# Fitting a minibinder to a helical face of a gamma carbonic anhydrase family protein

A surface that mixes grease with charge asks two things of a binder: cover the nonpolar side chains, and give any charged groups taken out of water a suitable partner. Our target, a bacterial gamma carbonic anhydrase family protein, poses this problem along a helical stretch that runs from acidic residues, through alanine, leucines and a tryptophan, to a region bearing arginines.

Target sequence: MPIYSFEGRVPRISPTAYVHPTAVVIGKVYIGEGCYIGPGAVLRGDWGEIVIREGSNVQDNVVIHARPEQVTYLGPDSHVGHAAVLHGCRLEGHVLVGMGSVINDDAVLEEGCVVASGAVVPPRMRVRSRSLVGGIPASEMGRVDEDRDALLWLGTRLYQTLPGRYRKSCSEIGREEAEKAFRAAPDPT

The starting minibinder has 93 residues: GFKESNIDVYLTVLEFFLDRSKRRAKRVKDKKAKKVMESLIEMLSDFLDSEDSKDVKEIEKFYKKLYKFIKKSNVKNSFLDIMARILKMFLNQ

The predicted pose of the binder on its target:
Amino acid sequence: MPIYSFEGRVPRISPTAYVHPTAVVIGKVYIGEGCYIGPGAVLRGDWGEIVIREGSNVQDNVVIHARPEQVTYLGPDSHVGHAAVLHGCRLEGHVLVGMGSVINDDAVLEEGCVVASGAVVPPRMRVRSRSLVGGIPASEMGRVDEDRDALLWLGTRLYQTLPGRYRKSCSEIGREEAEKAFRAAPDPT
Amino acid sequence: GFKESNIDVYLTVLEFFLDRSKRRAKRVKDKKAKKVMESLIEMLSDFLDSEDSKDVKEIEKFYKKLYKFIKKSNVKNSFLDIMARILKMFLNQ
């Protein structure tokens, strides 16, 4: 389990959070209740601090870092898609960061906003509440209406079931066991 | 078919429906849609409080009941449409 202290800074991880064994957590990192930290995520709190509030998901291969004296902050129920990069930014909560996007220093994503997949949010950009932004550099594309907001909430709530389900039902197996399972059942149609 | 291993997921969806129906019913202006949402709140609350919510077969029956109720209402409302689509997605697995 690659969880590290660095220069006396020790990660603080809620007992109810799930941190996948292949995730890397270093130094001053706070992980709140019910968070899901996916495979291959890197949370590096060596220069600055990383705070992940309750109910958030940080999906596979997400990278989070901060400059000295800076806090990268993910507010409650943040939803951070595969391979996103968050550096020195603030998510105020219930924010969707689309897969493969980049959120640069001092950007502020207000509650309920959505960053489209692959977008690059430039430094210091403030994304207003319930706004949809996208592109490189990211610009406002419209509003997050009630229907899209509801679907975001459902997706986030479903991710919030993963910590318990992973603790209970996710275990490492050997290649031989997977090969045995292959032989034991017919091919998918 | 509904799987016992997924009970947490199925209940999370129902709890979500309950929470959102309560929020929407407070603000919806269409009287027909409001009445449908109030009925959904009662159905969801009663089911989630019951012993039936521990039984995967009863959960599946309840998903079907909800879907039929929303469709029979014949009320145009985007939230109700979303609920029906989600219910149908689970029922078609």

All structures and binding outcomes here are computed predictions, with no affinity measurements behind them.

The binder initially meets the target with helices 1 and 4. On helix 1, T12 lies against the target's R157, L158 and T161, F16 covers A150, W153 and L154, R20 leans on W153, and R24 pairs with E146. On helix 4, S78 and I82 meet the target's D147, and I86 touches L154. Each step applies script-chosen edits to the baseline, the best design so far. Edited residues always belong to the binder.

Step 1. V9→S + S78→V + F79→Y gives a predicted loss, so the baseline stays. Beforehand, V9 grazes the target's L158, T161 and R165, S78 hydrogen-bonds to D147, and F79 brushes that same aspartate. The edited binder cannot be placed with confidence. Valine has no hydroxyl to offer D147, which is a plausible cost, but the other edits may contribute.

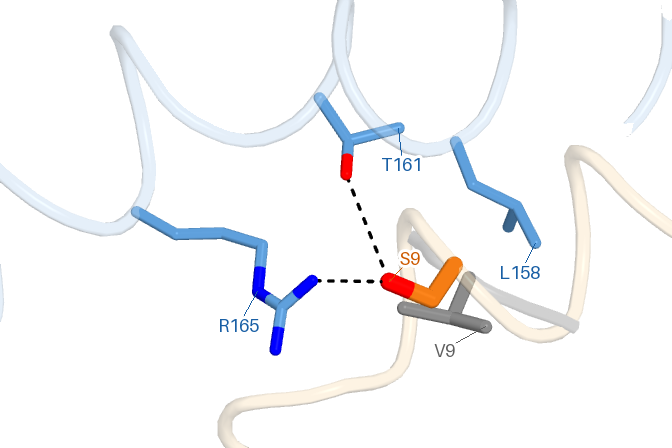
V9→S beside target L158, T161 and R165, with the old side chain in gray, the new one in orange and target residues in blue. Throughout, dashed lines are the polar contacts of just the one model drawn; a bond that most other predictions lack is treated as absent in the text.

Step 2. With T12→W, predicted binding is much weaker, and the edit is dropped. Threonine fits against the target's R157, L158 and T161, whereas the tryptophan variant has no reliable bound structure. The likely reason is that a bulky indole ring needs more room than the facing helices leave.

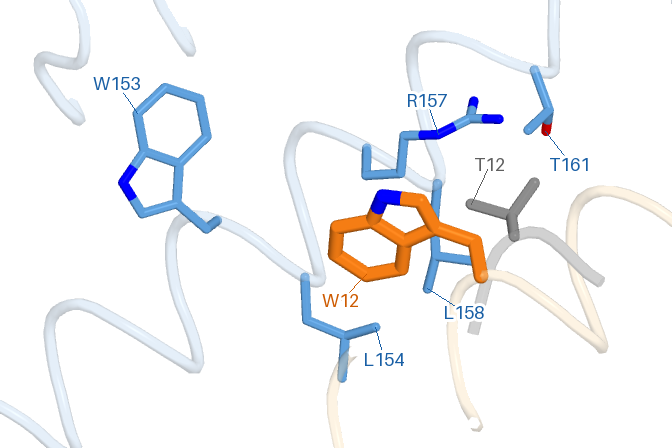
T12→W with target W153, L154, R157, L158 and T161.

Step 3. I86→V brings a predicted gain and enters the baseline. Both side chains rest on the target's L154, so the contacts do not explain the difference. Valine keeps the branched, nonpolar character with one carbon fewer, which may let helix 4 settle more comfortably.

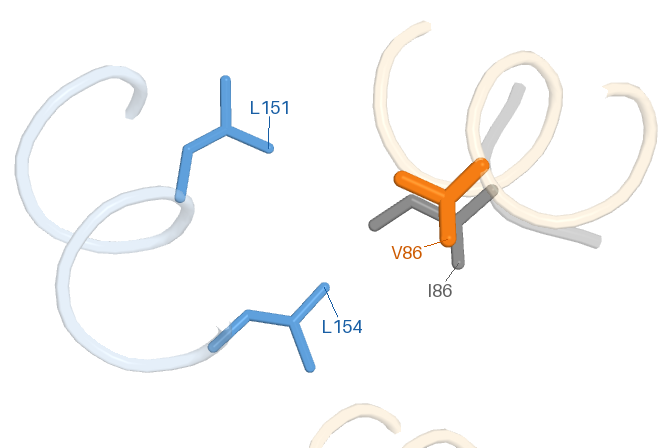
I86→V next to target L151 and L154.

Step 4. F16→Y + R27→Q + I82→Y is expected to be a far weaker binder and is set aside. In the baseline, F16 covers the target's A150, W153 and L154, R27 forms a salt bridge with E146, and I82 lies against D147 and L151. No trustworthy arrangement emerges afterward. A hydroxyl on a nonpolar patch, a lost charge and added bulk on helix 4 are all possible causes.

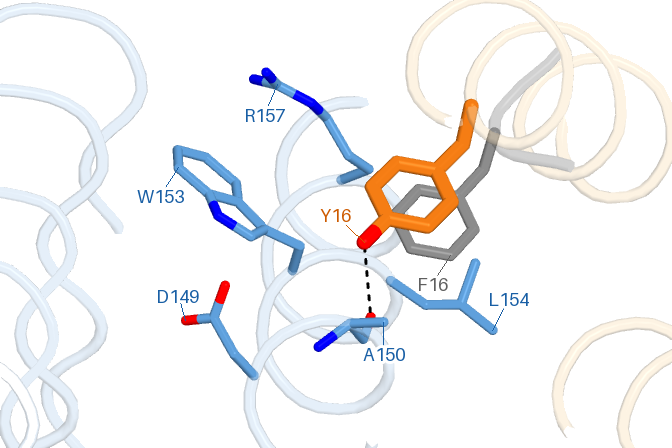
F16→Y among target D149, A150, W153, L154 and R157.

Step 5. V9→F + S78→H + V86→Y produces a large predicted loss, leaving the baseline as it is. The small original residues meet the target's R165, D147 and L154, respectively. Each becomes a ring, and the binder's placement turns uncertain. Crowding is a reasonable guess, though it cannot be pinned on any one position.

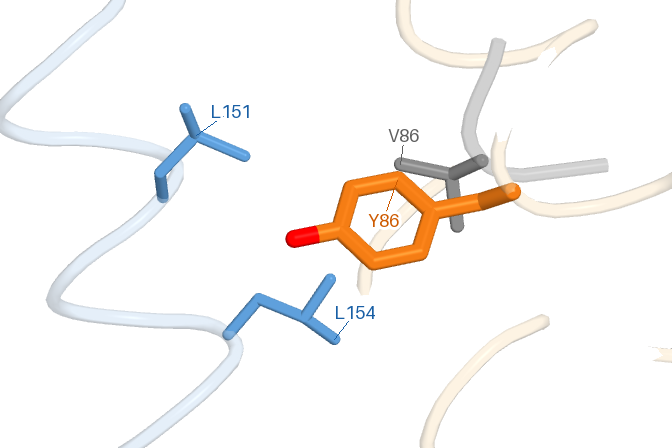
V86→Y near target L151 and L154.

Step 6. After E15→Q, predicted binding is essentially unchanged, and E15 stays. Neither glutamate nor glutamine holds a lasting contact with the target, which may be why removing the charge matters little. Elsewhere, the binder's R20 picks up a salt bridge to the target's D149 and contact with A150, without an evident net benefit.

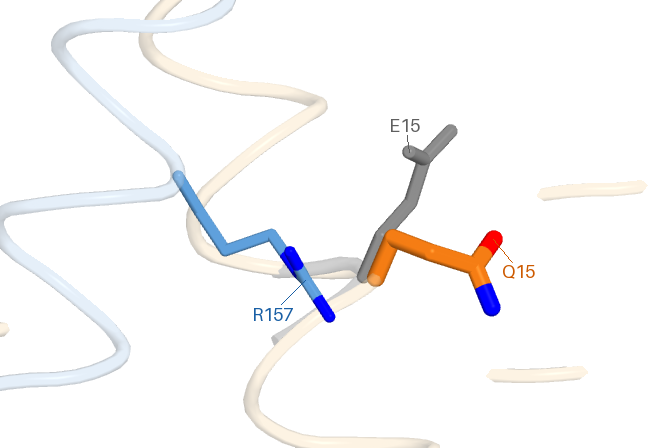
E15→Q shown with target R157.

Step 7. The R20→H + K71→I variant is predicted to bind more tightly and becomes the baseline. Where arginine leans on the target's W153, histidine lies against both A150 and W153. A compact, flat ring may suit that shallow surface better than a long charged chain. Position 71, on helix 3, has no stable target contact before or after. This makes H20 the more obvious explanation, but the edits are not tested apart.

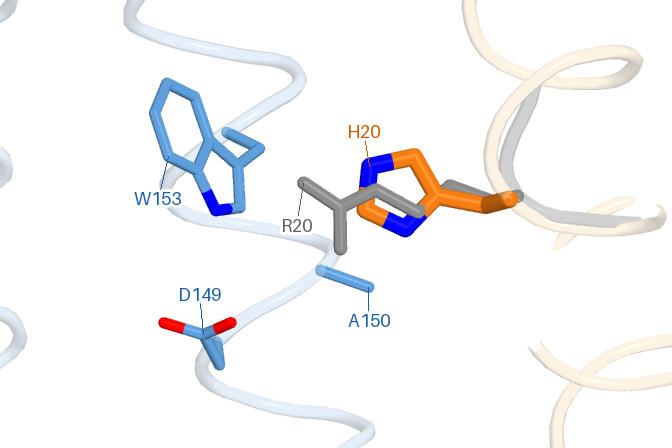
R20→H beside target D149, A150 and W153.

Step 8. R27→K leaves predicted binding about the same, so the baseline keeps arginine. Lysine preserves the salt bridge to the target's E146, suggesting that either long, positive side chain can serve here.

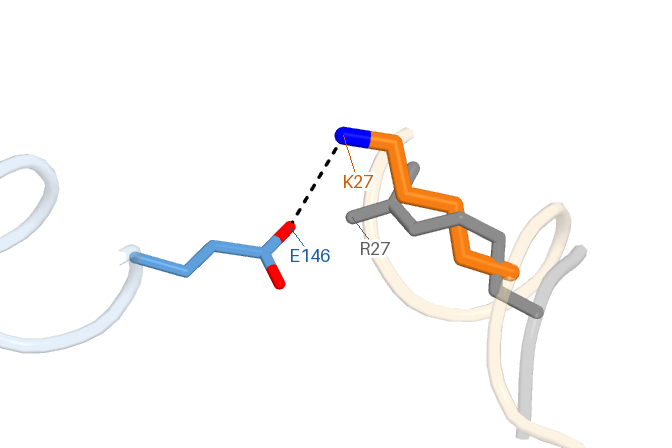
R27→K with target E146.

Step 9. For F16→L + S78→V + F79→I, predicted binding is sharply reduced, and none of the edits is kept. They remove the ring over the target's A150, W153 and L154, the hydroxyl bonded to D147, and another ring that skims D147 and A150. The resulting complex is too uncertain to read new contacts from, and the loss could reflect poorer packing, the missing hydrogen bond or both.

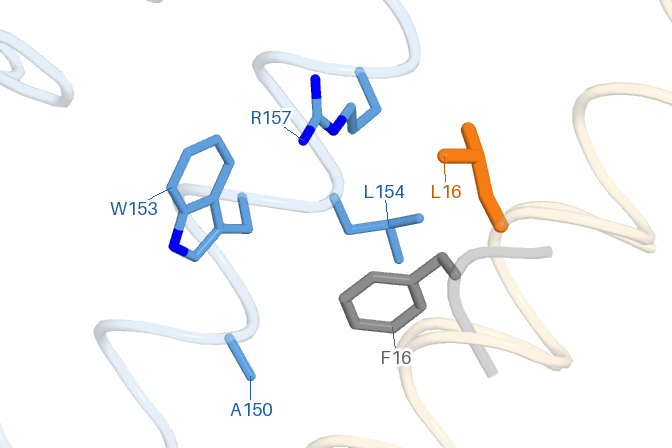
F16→L facing target A150, W153, L154 and R157.

Step 10. L11→K + T12→V + H20→R is predicted to bind more weakly and is not carried forward. Position 11 makes no persistent target contact in either form. V12 keeps threonine's contacts with the target's R157 and T161 but loses L158, while the restored R20 keeps W153 and gives up A150. The binder's I82 gains contact with the target's L151, apparently too little to offset the changes on helix 1.

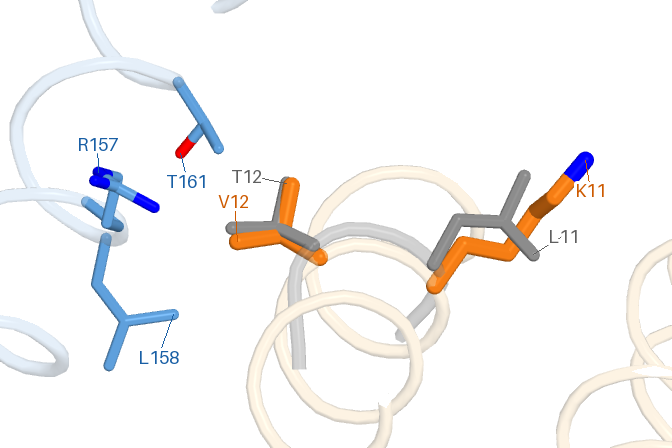
T12→V and L11→K with target R157, L158 and T161.

Step 11. D8→L + F16→A + I82→H leads to a large predicted loss, and the baseline holds. Originally, D8 just reaches the target's T161, F16 spans the patch around W153, and I82 rests on D147. The variant finds no convincing way to sit on the target. Alanine's methyl group probably leaves much of the patch uncovered, although the accompanying edits could also hurt.

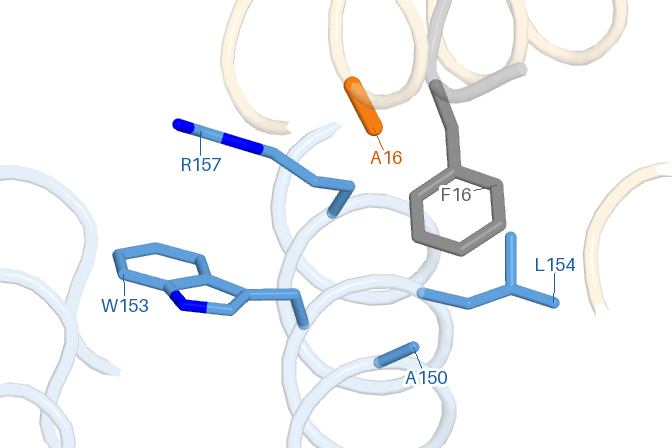
F16→A opposite target A150, W153, L154 and R157.

Step 12. R24→Q makes predicted binding far weaker and is discarded. Arginine lies along the target's E146, hydrogen-bonds to its backbone, and forms salt bridges with E146 and D147. Glutamine retains only a glancing contact with E146. It can donate hydrogen bonds too, but it is shorter and neutral, so this acidic end of the site appears to need arginine's reach, its charge or both.

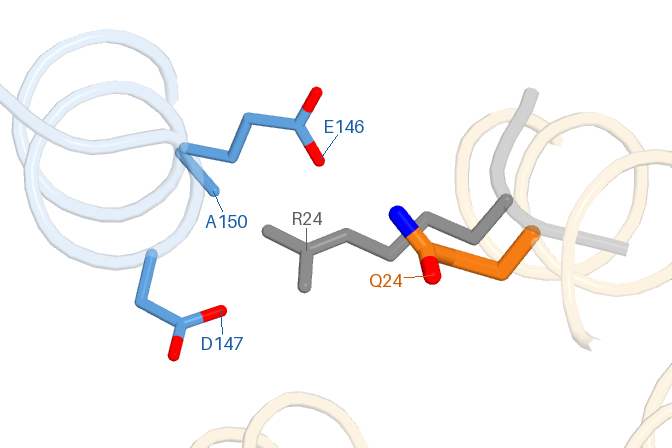
R24→Q near target E146, D147 and A150.

Step 13. F16→L on its own is expected to give a much weaker binder, so F16 remains. Phenylalanine's fit against the target's A150, W153 and L154 gives way to a complex that cannot be modelled confidently. This isolates an edit from step 9 and shows that it suffices for a large predicted loss. Since leucine is also hydrophobic, the patch seems to favor the size and flat shape of the phenyl ring.

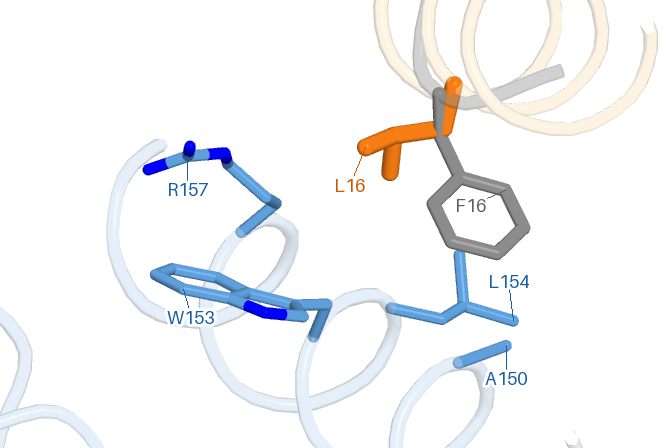
F16→L with target A150, W153, L154 and R157.

Step 14. With N6→M + D8→P + T12→A, predicted binding is improved, and all three edits join the baseline. M6, like the asparagine before it, only brushes the target's R165. P8 settles against T161, which aspartate merely grazed, while A12 touches R157, L158 and T161 more lightly than threonine did. Perhaps the smaller residue eases the approach of helix 1 while proline's ring supplies nonpolar contact, but the credit cannot be divided.

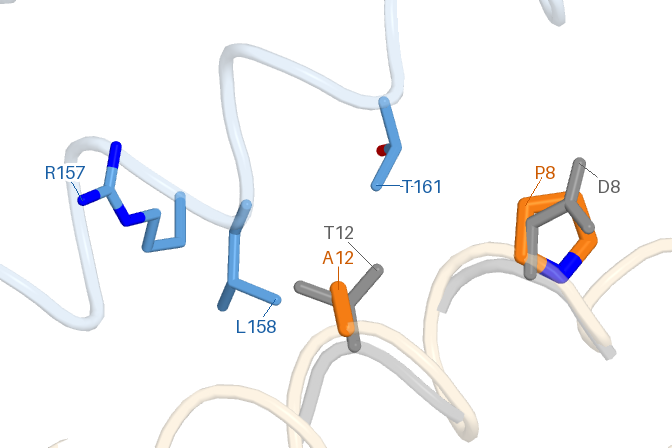
T12→A and D8→P beside target R157, L158 and T161.

Step 15. R24→Q, now on the updated baseline, again causes a large predicted loss and is not kept. The salt bridges to the target's E146 and D147 and the backbone hydrogen bond disappear, leaving a faint touch on E146. This time the binder's H20 also loses its contact with the target's W153, hinting that R24 helps hold the neighboring helical turn in place.

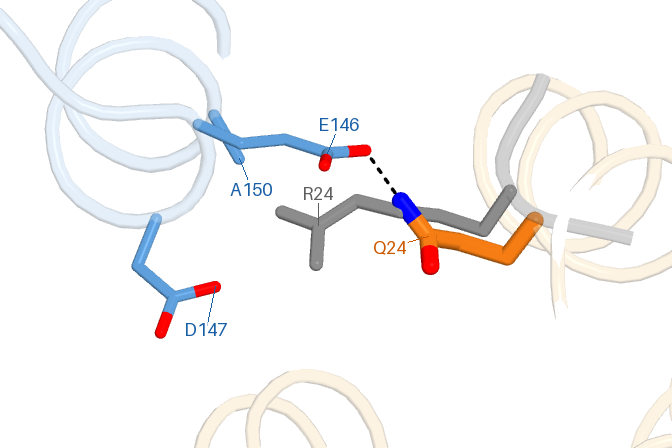
R24→Q shown with target E146, D147 and A150.

The best design overall comes from step 14 and carries N6→M + D8→P + T12→A + R20→H + K71→I + I86→V. It is predicted to bind much more tightly than the starting design, and its interface is modelled with confidence.

Final sequence: GFKESMIPVYLAVLEFFLDHSKRRAKRVKDKKAKKVMESLIEMLSDFLDSEDSKDVKEIEKFYKKLYKFIIKSNVKNSFLDIMARVLKMFLNQ

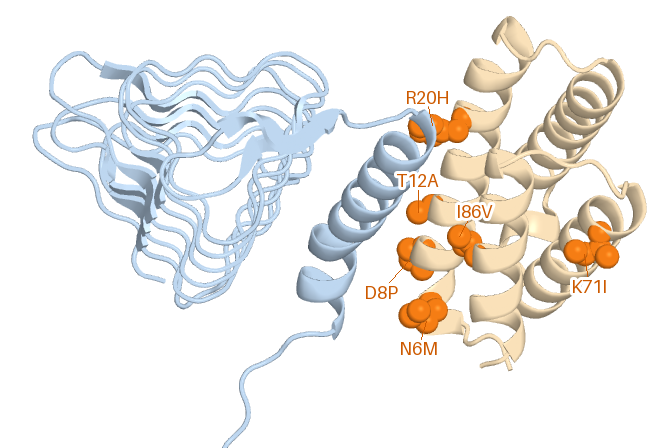
The whole final complex, with the target in pale blue, the binder in pale orange and the side chains that differ from the start as orange spheres.

The predictions favor a binder that answers the target's nonpolar middle with a ring and its acidic end with positive charge. The clearest evidence is for the binder's F16, lying over A150, W153 and L154, and its R24, engaging E146 and D147. Beside them, H20 adds cover on A150 and W153, and either arginine or lysine at position 27 pairs with E146. The binder's R23 sits close to the target's R157, a possible repulsion that no step tests.

Around these anchors, the predictions favor compact side chains. On helix 1, P8 meets the target's T161, V9 meets R165, and A12 takes up little room, although P8 and A12, like H20, are supported only by combined edits. On helix 4, S78 offers a hydroxyl to the target's D147, I82 rests against the same residue, and valine is preferred to isoleucine at position 86, opposite L154.

The clearest things to avoid are tryptophan at position 12, leucine in place of F16 and glutamine in place of R24. Combinations that replace S78, or put rings at positions 82 or 86, also bring predicted losses, so those changes deserve caution even though their individual effects are unknown.